Changing an antibody Fv against an AraC-type domain

The target is a bacterial AraC-type arabinose-binding/dimerisation domain-containing protein.

Target sequence: MLVELGKYKNLSEKDISEILMKEGFKRVYVWEDYPGSYYPEHSHEFYSAHIVLEGEIKIKTSEGEFVFRKGDRFDVEKGEIHSAKIGPKGCRYIVGEK

Starting Fv, numbered sequentially along each chain: VH: QVQLVQSGAEVKKPGSSVKVSCKASGGSIRNYDFSWVRQAPGQGLEWMGWINAYIGHANYAQKFQGRVIITADESSNTAYMELNSLKSEDTAVYYCAKRGIAEYTEDGEILFNALDIWGQGTMVTVSS VL: DIVLTQTPLSLPVSLGDQASISCRSSQSLDDEDASSRFHWYLQKPGQSPKLLIYKVSNRASGVPDRFSGSGSGTDFTLKISRVEAEDLGVYFCSQRGSDFVITFGAGTKLELK

Co-folded model of the target and the binder:
Amino acid sequence: MLVELGKYKNLSEKDISEILMKEGFKRVYVWEDYPGSYYPEHSHEFYSAHIVLEGEIKIKTSEGEFVFRKGDRFDVEKGEIHSAKIGPKGCRYIVGEK
Amino acid sequence: QVQLVQSGAEVKKPGSSVKVSCKASGGSIRNYDFSWVRQAPGQGLEWMGWINAYIGHANYAQKFQGRVIITADESSNTAYMELNSLKSEDTAVYYCAKRGIAEYTEDGEILFNALDIWGQGTMVTVSS
Amino acid sequence: DIVLTQTPLSLPVSLGDQASISCRSSQSLDDEDASSRFHWYLQKPGQSPKLLIYKVSNRASGVPDRFSGSGSGTDFTLKISRVEAEDLGVYFCSQRGSDFVITFGAGTKLELK
Repeated sequence: MLVELGKYKNLSEKDISEILMKEGFKRVYVWEDYPGSYYPEHSHEFYSAHIVLEGEIKIKTSEGEFVFRKGDRFDVEKGEIHSAKIGPKGCRYIVGEK
Repeated sequence: QVQLVQSGAEVKKPGSSVKVSCKASGGSIRNYDFSWVRQAPGQGLEWMGWINAYIGHANYAQKFQGRVIITADESSNTAYMELNSLKSEDTAVYYCAKRGIAEYTEDGEILFNALDIWGQGTMVTVSS
Repeated sequence: DIVLTQTPLSLPVSLGDQASISCRSSQSLDDEDASSRFHWYLQKPGQSPKLLIYKVSNRASGVPDRFSGSGSGTDFTLKISRVEAEDLGVYFCSQRGSDFVITFGAGTKLELK
């Protein structure tokens, strides 16, 4: 799992979307989750990038447990097993899919 | 494009329950969040709750907490709203609606984070 | 919950008139995320509500350019430059708070006088 902390903190949503589109992500969209939402262990058949715009998300993988906040990025590899827990104020994040 | 088709009108007695269905076509419900909104005759819109259909996580307006159950069934591509302990004041049209996803494209952004697609509504009448 | 107060509740017009509908929020919607969750819907007679304006000022797909939305803070406005028969119905403002609760204004009925 690729991790970049704080790199996007001072960038606008539009700036971040343009960065992901230039990186070759075919689908770039914004998602919001309710406080306390829980995604059980799963994987995807695609590579995905995630950049937190607001709130907090905790990601658990075989490598450990990570908490991401505004400006943090985490990318999930194709087939990488992970779970997610949404923080108490929800989480809004940009997703890029390849 | 996604379309939402709701179950037919219902007449119920006070104290009973109603379960309204909202079947999606043109896309999997696992990709969206859904709200239920009701409208009493001659009145405005009242939000009841929201569900993430992928994980089955629902959140409810405080007024309906304890009386409403919102669920989703991926295998039938259908969301449900169940309202219990019906009163005459629950007589209303009940709508399901999906949340639009903000997507970015090379031609520009298509931004909405609103209830962009609505079902046709289900009239529920509560009378003795 | 955030209360949205619409004025007027009834707006009689002639075709071709300019129309203006106000929505006032009980709390300011000026923070970075709040205005992104303020929207307008139109419910035509006998129909479901339909998204009209999202994020204060953006027209939904198929909405003619005679509709415009504006505002910030507690005060938001929907304008119709030249009312047409297809514009008749009830207009609702809406917002979603930081607590993920959605609220609607009471509606403004645009009708022929």

All structures and outcomes here are computer predictions, and none comes from a lab measurement.

The first variant carries VH A102G. The alanine, in CDR-H3, rests against target V30 and shares a backbone hydrogen bond with it. In the prediction the variant comes out about level with the starting design, which remains the parent. Glycine only brushes target Y29 and V30, so the alanine's close contact appears dispensable.

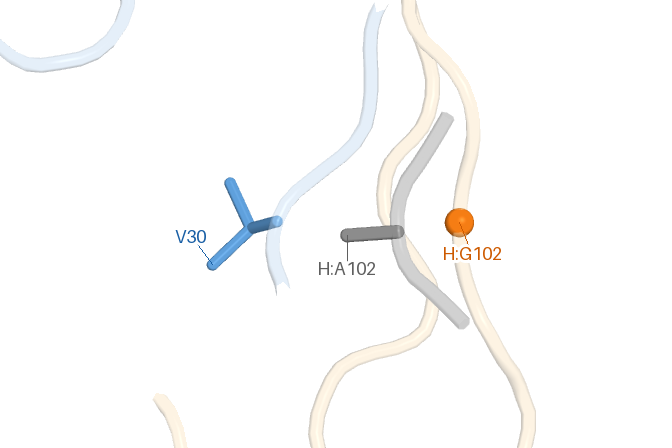
VH A102G beside target V30, with the old side chain in gray, the new in orange and target residues in blue. Each close-up shows one of several predicted models, with close polar atoms joined by dashes; the description keeps to bonds found in a majority of the models.

The next variant combines VH H57P, VH E106H and VL F100P. VH H57 hydrogen-bonds to target S37, VH E106 grazes target M21, and VL F100 lies against target D33, Y34 and P35. It comes out far behind the parent, with no reliably predicted binding pose. Proline restricts the backbone and may distort CDR-H2 or CDR-L3, but the three changes cannot be separated.

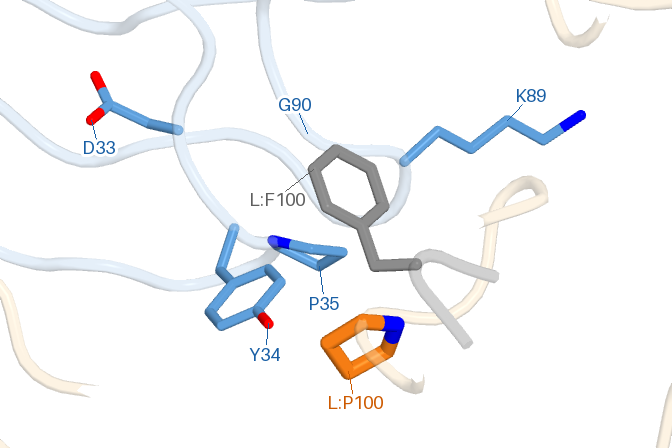
VL F100P with target D33, Y34, P35, K89 and G90.

VH Y104R replaces a tyrosine that sits against E13, S17 and M21 on a target helix, hydrogen-bonds to E13 and pairs its backbone with target V28. The prediction puts this variant far behind and cannot place it with confidence. Arginine could in principle pair with target E13, but it probably cannot cover the helix as the flat ring does.

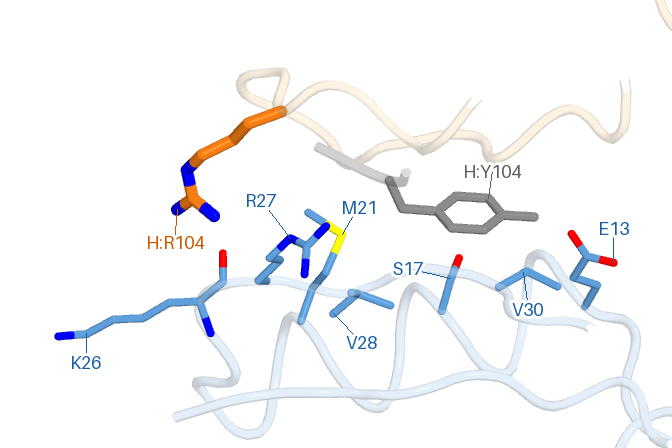
VH Y104R laid onto the parent's pose, near target E13, S17, M21 and V28.

At the base of CDR-H3, VH R99T changes an arginine that hydrogen-bonds to the backbone of target E32. This comes out far behind, and no dependable complex emerges. Threonine is likely too short to reach that backbone, and the change also removes a positive charge near an acidic residue.

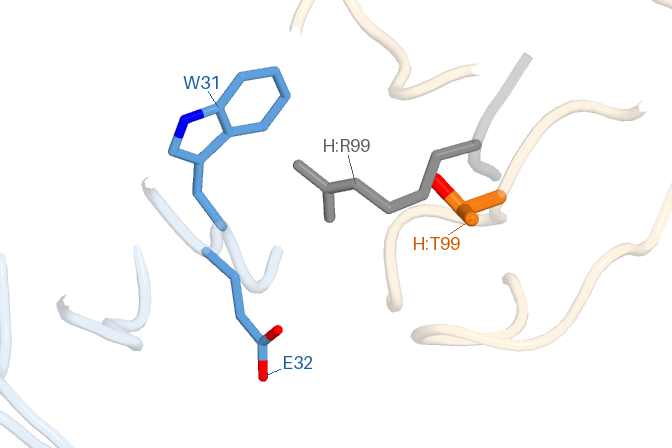
VH R99T with target W31 and E32.

Another variant has VH Y54R, A102V and T105I. In the parent, Y54 leans on target Y39, A102 meets target V30, and T105 just reaches target M21. The set comes out behind in the prediction. Arginine lies against target W31 and Y39, valine keeps the alanine's contacts, and isoleucine finds no lasting partner. VL R37 also loses its salt bridge to target E54, which may be part of the cost, though no single change can be blamed.

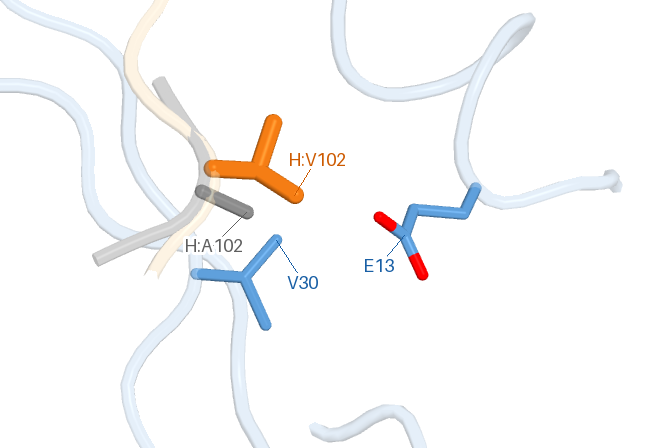
VH A102V with target E13 and V30.

VH Y104H, VL R37K and VL F100Y come together. VH Y104 covers the target helix, VL R37 forms salt bridges with target E32 and E54 while lying near target R92, and VL F100 touches target D33 through P35. The combination lands far behind in the prediction, its pose uncertain. Histidine offers less surface than tyrosine, lysine makes fewer hydrogen bonds than arginine, and the added hydroxyl needs room, so any of these mild-looking changes could contribute.

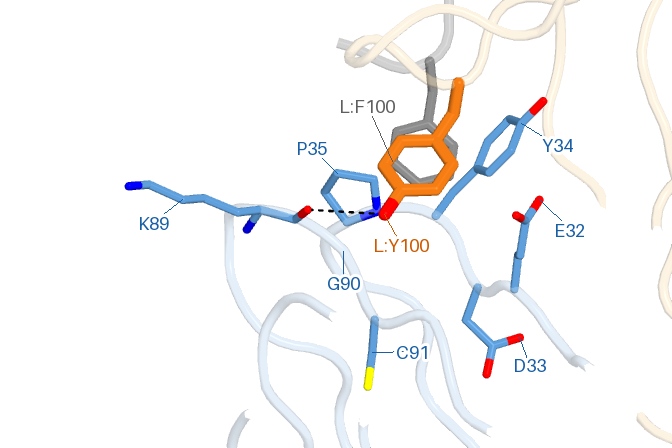
VL F100Y near target E32, Y34, P35, K89 and G90.

VH I110T changes a CDR-H3 residue with no consistent target contact. It comes out ahead in the prediction and becomes the parent. The threonine makes no regular contact either, but VH T105 now settles against target M21, K26 and R27, while VL F100 lets go of target D33. The benefit seems indirect, perhaps because a smaller, polar side chain lets the loop sit differently.

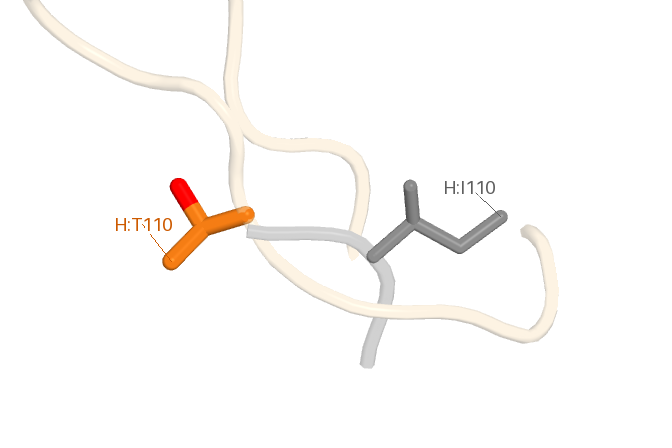
VH I110T with the old binder laid onto the new pose, and no target residue near enough to draw.

On that parent come VH Y54F, I55N and E103W. In CDR-H2, Y54 touches target Y39 and I55 touches target S37 and Y39, while E103 in CDR-H3 forms a salt bridge with target R27. The prediction places this variant ahead, so all three changes are carried forward. Phenylalanine reaches target H42 as well as Y39. Asparagine hydrogen-bonds to target S37 and the Y38 backbone, as VH H57 gives up its own bond to S37. Tryptophan lies against target R27 and Y29. A broad ring may be worth more here than an exposed salt bridge, and an amide suits a strand's free backbone groups, but each change's share is unknown.

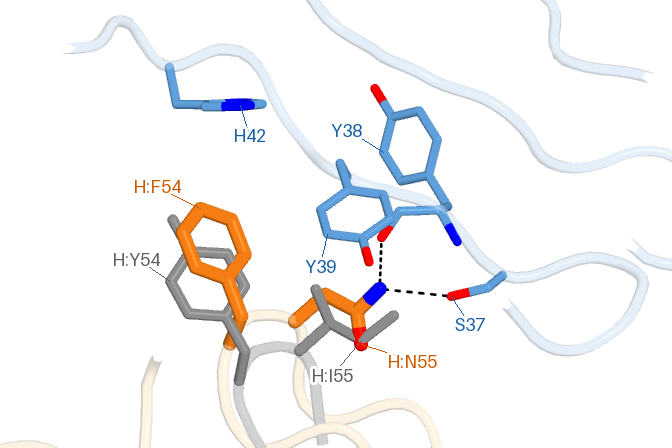
VH I55N and Y54F with target S37, Y38, Y39 and H42.

Next are VH Y32L, T105Y and N113D. Y32 skims target W31, and N113 hydrogen-bonds to target E32. T105 by now nestles against target M21 and K26 through V28, hydrogen-bonding to the backbones of K26 and V28. This variant falls far behind in the prediction. Leucine still only skims W31, the new tyrosine loses both backbone bonds, and aspartate sets a negative charge beside E32. VH F112 also comes away from target V30, E32 and R92. Both the missing bonds and the charge repulsion are plausible causes.

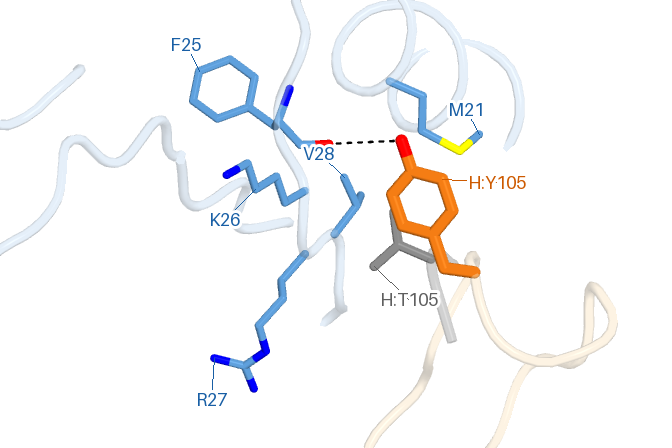
VH T105Y with target M21, F25, K26, R27 and V28.

VH H57F replaces a histidine that now simply rests on target S37. The variant comes out ahead in the prediction and is the new parent. Phenylalanine spreads across target Y34, G36 and S37, and VH N52 regains a hydrogen bond to target D33, although VH Y104 slips off target V30. With the histidine's hydrogen bond already gone, a larger nonpolar ring probably makes better use of this spot.

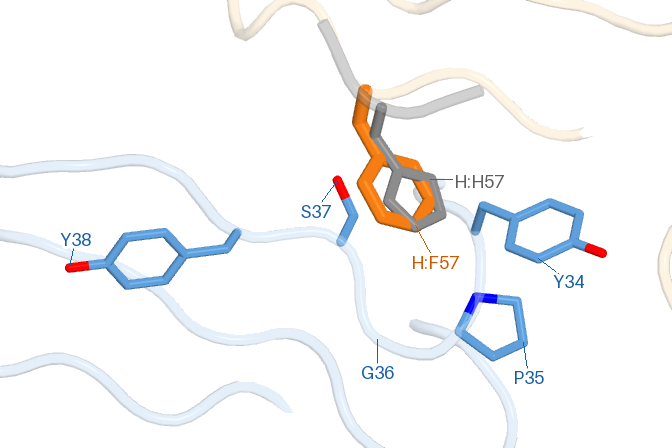
VH H57F beside target Y34, G36 and S37.

VH R30S changes a CDR-H1 arginine that has no regular partner on the target. The predicted result is roughly a tie, and the parent stays. Serine has no partner either. The bond from VH N52 to target D33 drops out, which suggests that it matters little by itself.

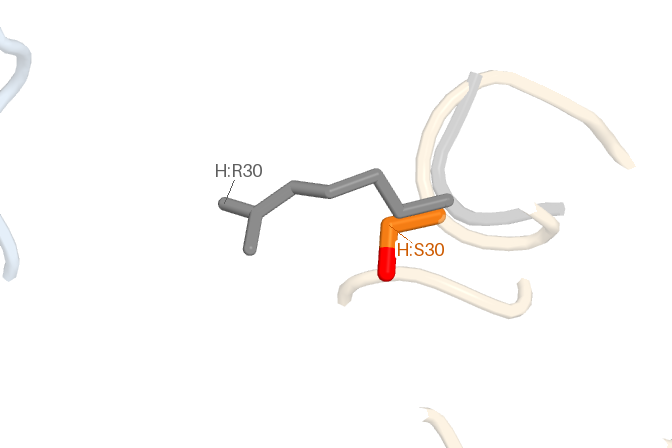
VH R30S, with no target residue close enough to show.

VH F54W, F57A and Y104K change three aromatic residues. F54 touches target Y39 and H42, F57 covers target Y34, G36 and S37, and Y104 lies along the helix. The prediction leaves this variant far behind. Tryptophan keeps the same partners, but alanine hardly reaches S37. Lysine gains a salt bridge with target E13 and keeps the backbone bond to V28, yet loses M21. VH N55 and T105 also lose bonds to the target backbone. The new charge pair apparently cannot offset these losses, which fits the other replacements of Y104.

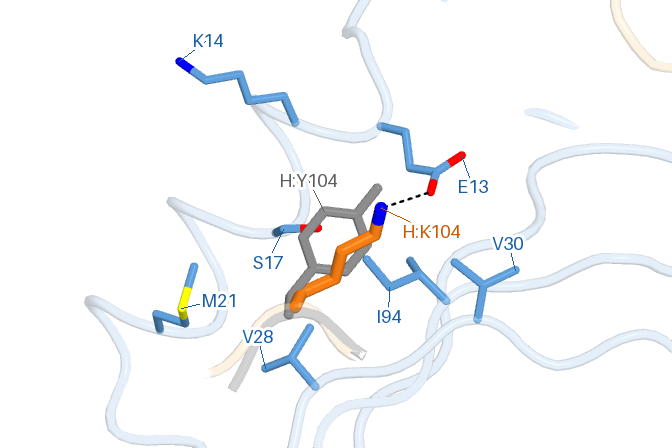
VH Y104K near target E13, S17, M21 and V28.

In CDR-L1, VL L29V shortens a leucine that makes no sustained target contact. It comes out about even in the prediction and is not kept. Valine also stays off the target, and a salt bridge that appears between VH E106 and target R27 brings no evident gain.

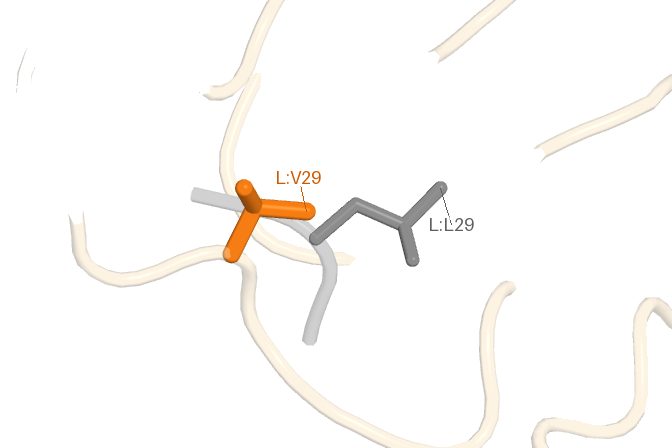
VL L29V, with no target residue within drawing range.

VL F100I changes the CDR-L3 ring that now touches target E32, Y34, P35, K89 and G90. This single change comes out far behind in the prediction. Isoleucine holds only Y34 and P35, and VH F112 loses touch with target E32. Being hydrophobic is apparently not enough, and the ring's reach is probably needed to span the two target loops.

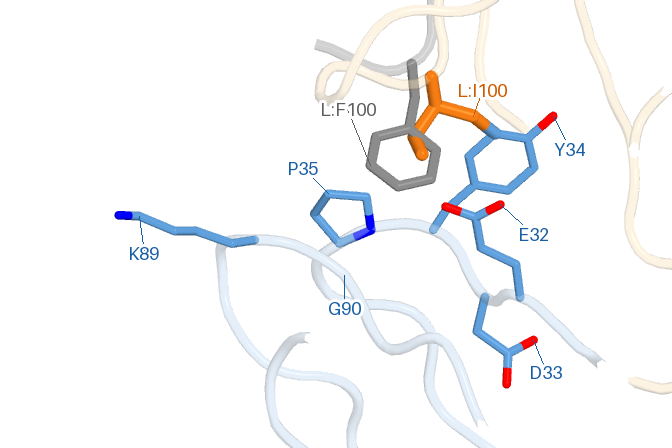
VL F100I with target E32, Y34, P35, K89 and G90.

VH R99L, VH F112K and VL D99G are tried together. VH R99 bonds to the backbone of target E32, VH F112 sits against target V30, E32 and R92, and VL D99 has no stable contact. The variant ends up far behind in the prediction. None of the new residues holds on to the target, and the salt bridge from VL R37 to target E54 disappears. Losing VH R99 may be enough, given the threonine result, though a lysine could also be repelled by target R92.

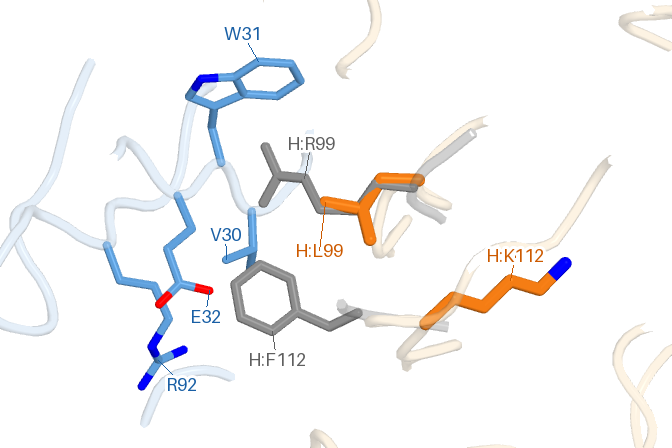
VH F112K and R99L with target V30, W31, E32 and R92.

The best design carries VH Y54F, I55N, H57F, E103W and I110T. It comes out far ahead of the start in the prediction, with a confidently modelled interface.

Final Fv: VH: QVQLVQSGAEVKKPGSSVKVSCKASGGSIRNYDFSWVRQAPGQGLEWMGWINAFNGFANYAQKFQGRVIITADESSNTAYMELNSLKSEDTAVYYCAKRGIAWYTEDGETLFNALDIWGQGTMVTVSS VL: DIVLTQTPLSLPVSLGDQASISCRSSQSLDDEDASSRFHWYLQKPGQSPKLLIYKVSNRASGVPDRFSGSGSGTDFTLKISRVEAEDLGVYFCSQRGSDFVITFGAGTKLELK

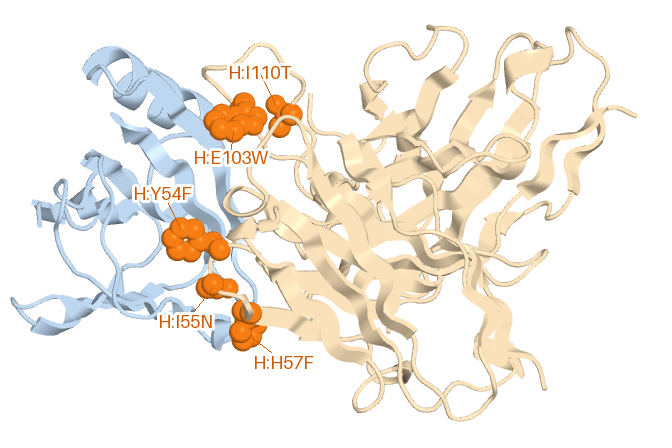
The final complex, with the target in pale blue, the binder in pale orange and the changed side chains as orange spheres.

Against this target, the predictions favor a CDR-H3 that runs along the strand from target K26 to E32. They prefer tyrosine at VH 104 to cover the neighboring helix and arginine at VH 99 to reach the target backbone, along with phenylalanine at VL 100 to span target P35 and K89. Phenylalanine at VH 57 helps, as does threonine at VH 110, away from the contact surface. Single changes support each of these choices.

Combined changes give less certain support to phenylalanine at VH 54 and 112, tryptophan at VH 103, and small, neutral hydrogen-bonding side chains at VH 55, 105 and 113. VH 30, VH 102 and VL 29 tolerate the smaller residues tried. The predictions argue against trading VH Y104 for a positive charge, shortening VH R99 or removing the ring of VL F100. Prolines at contact positions and an acid beside target E32 are probably best avoided too.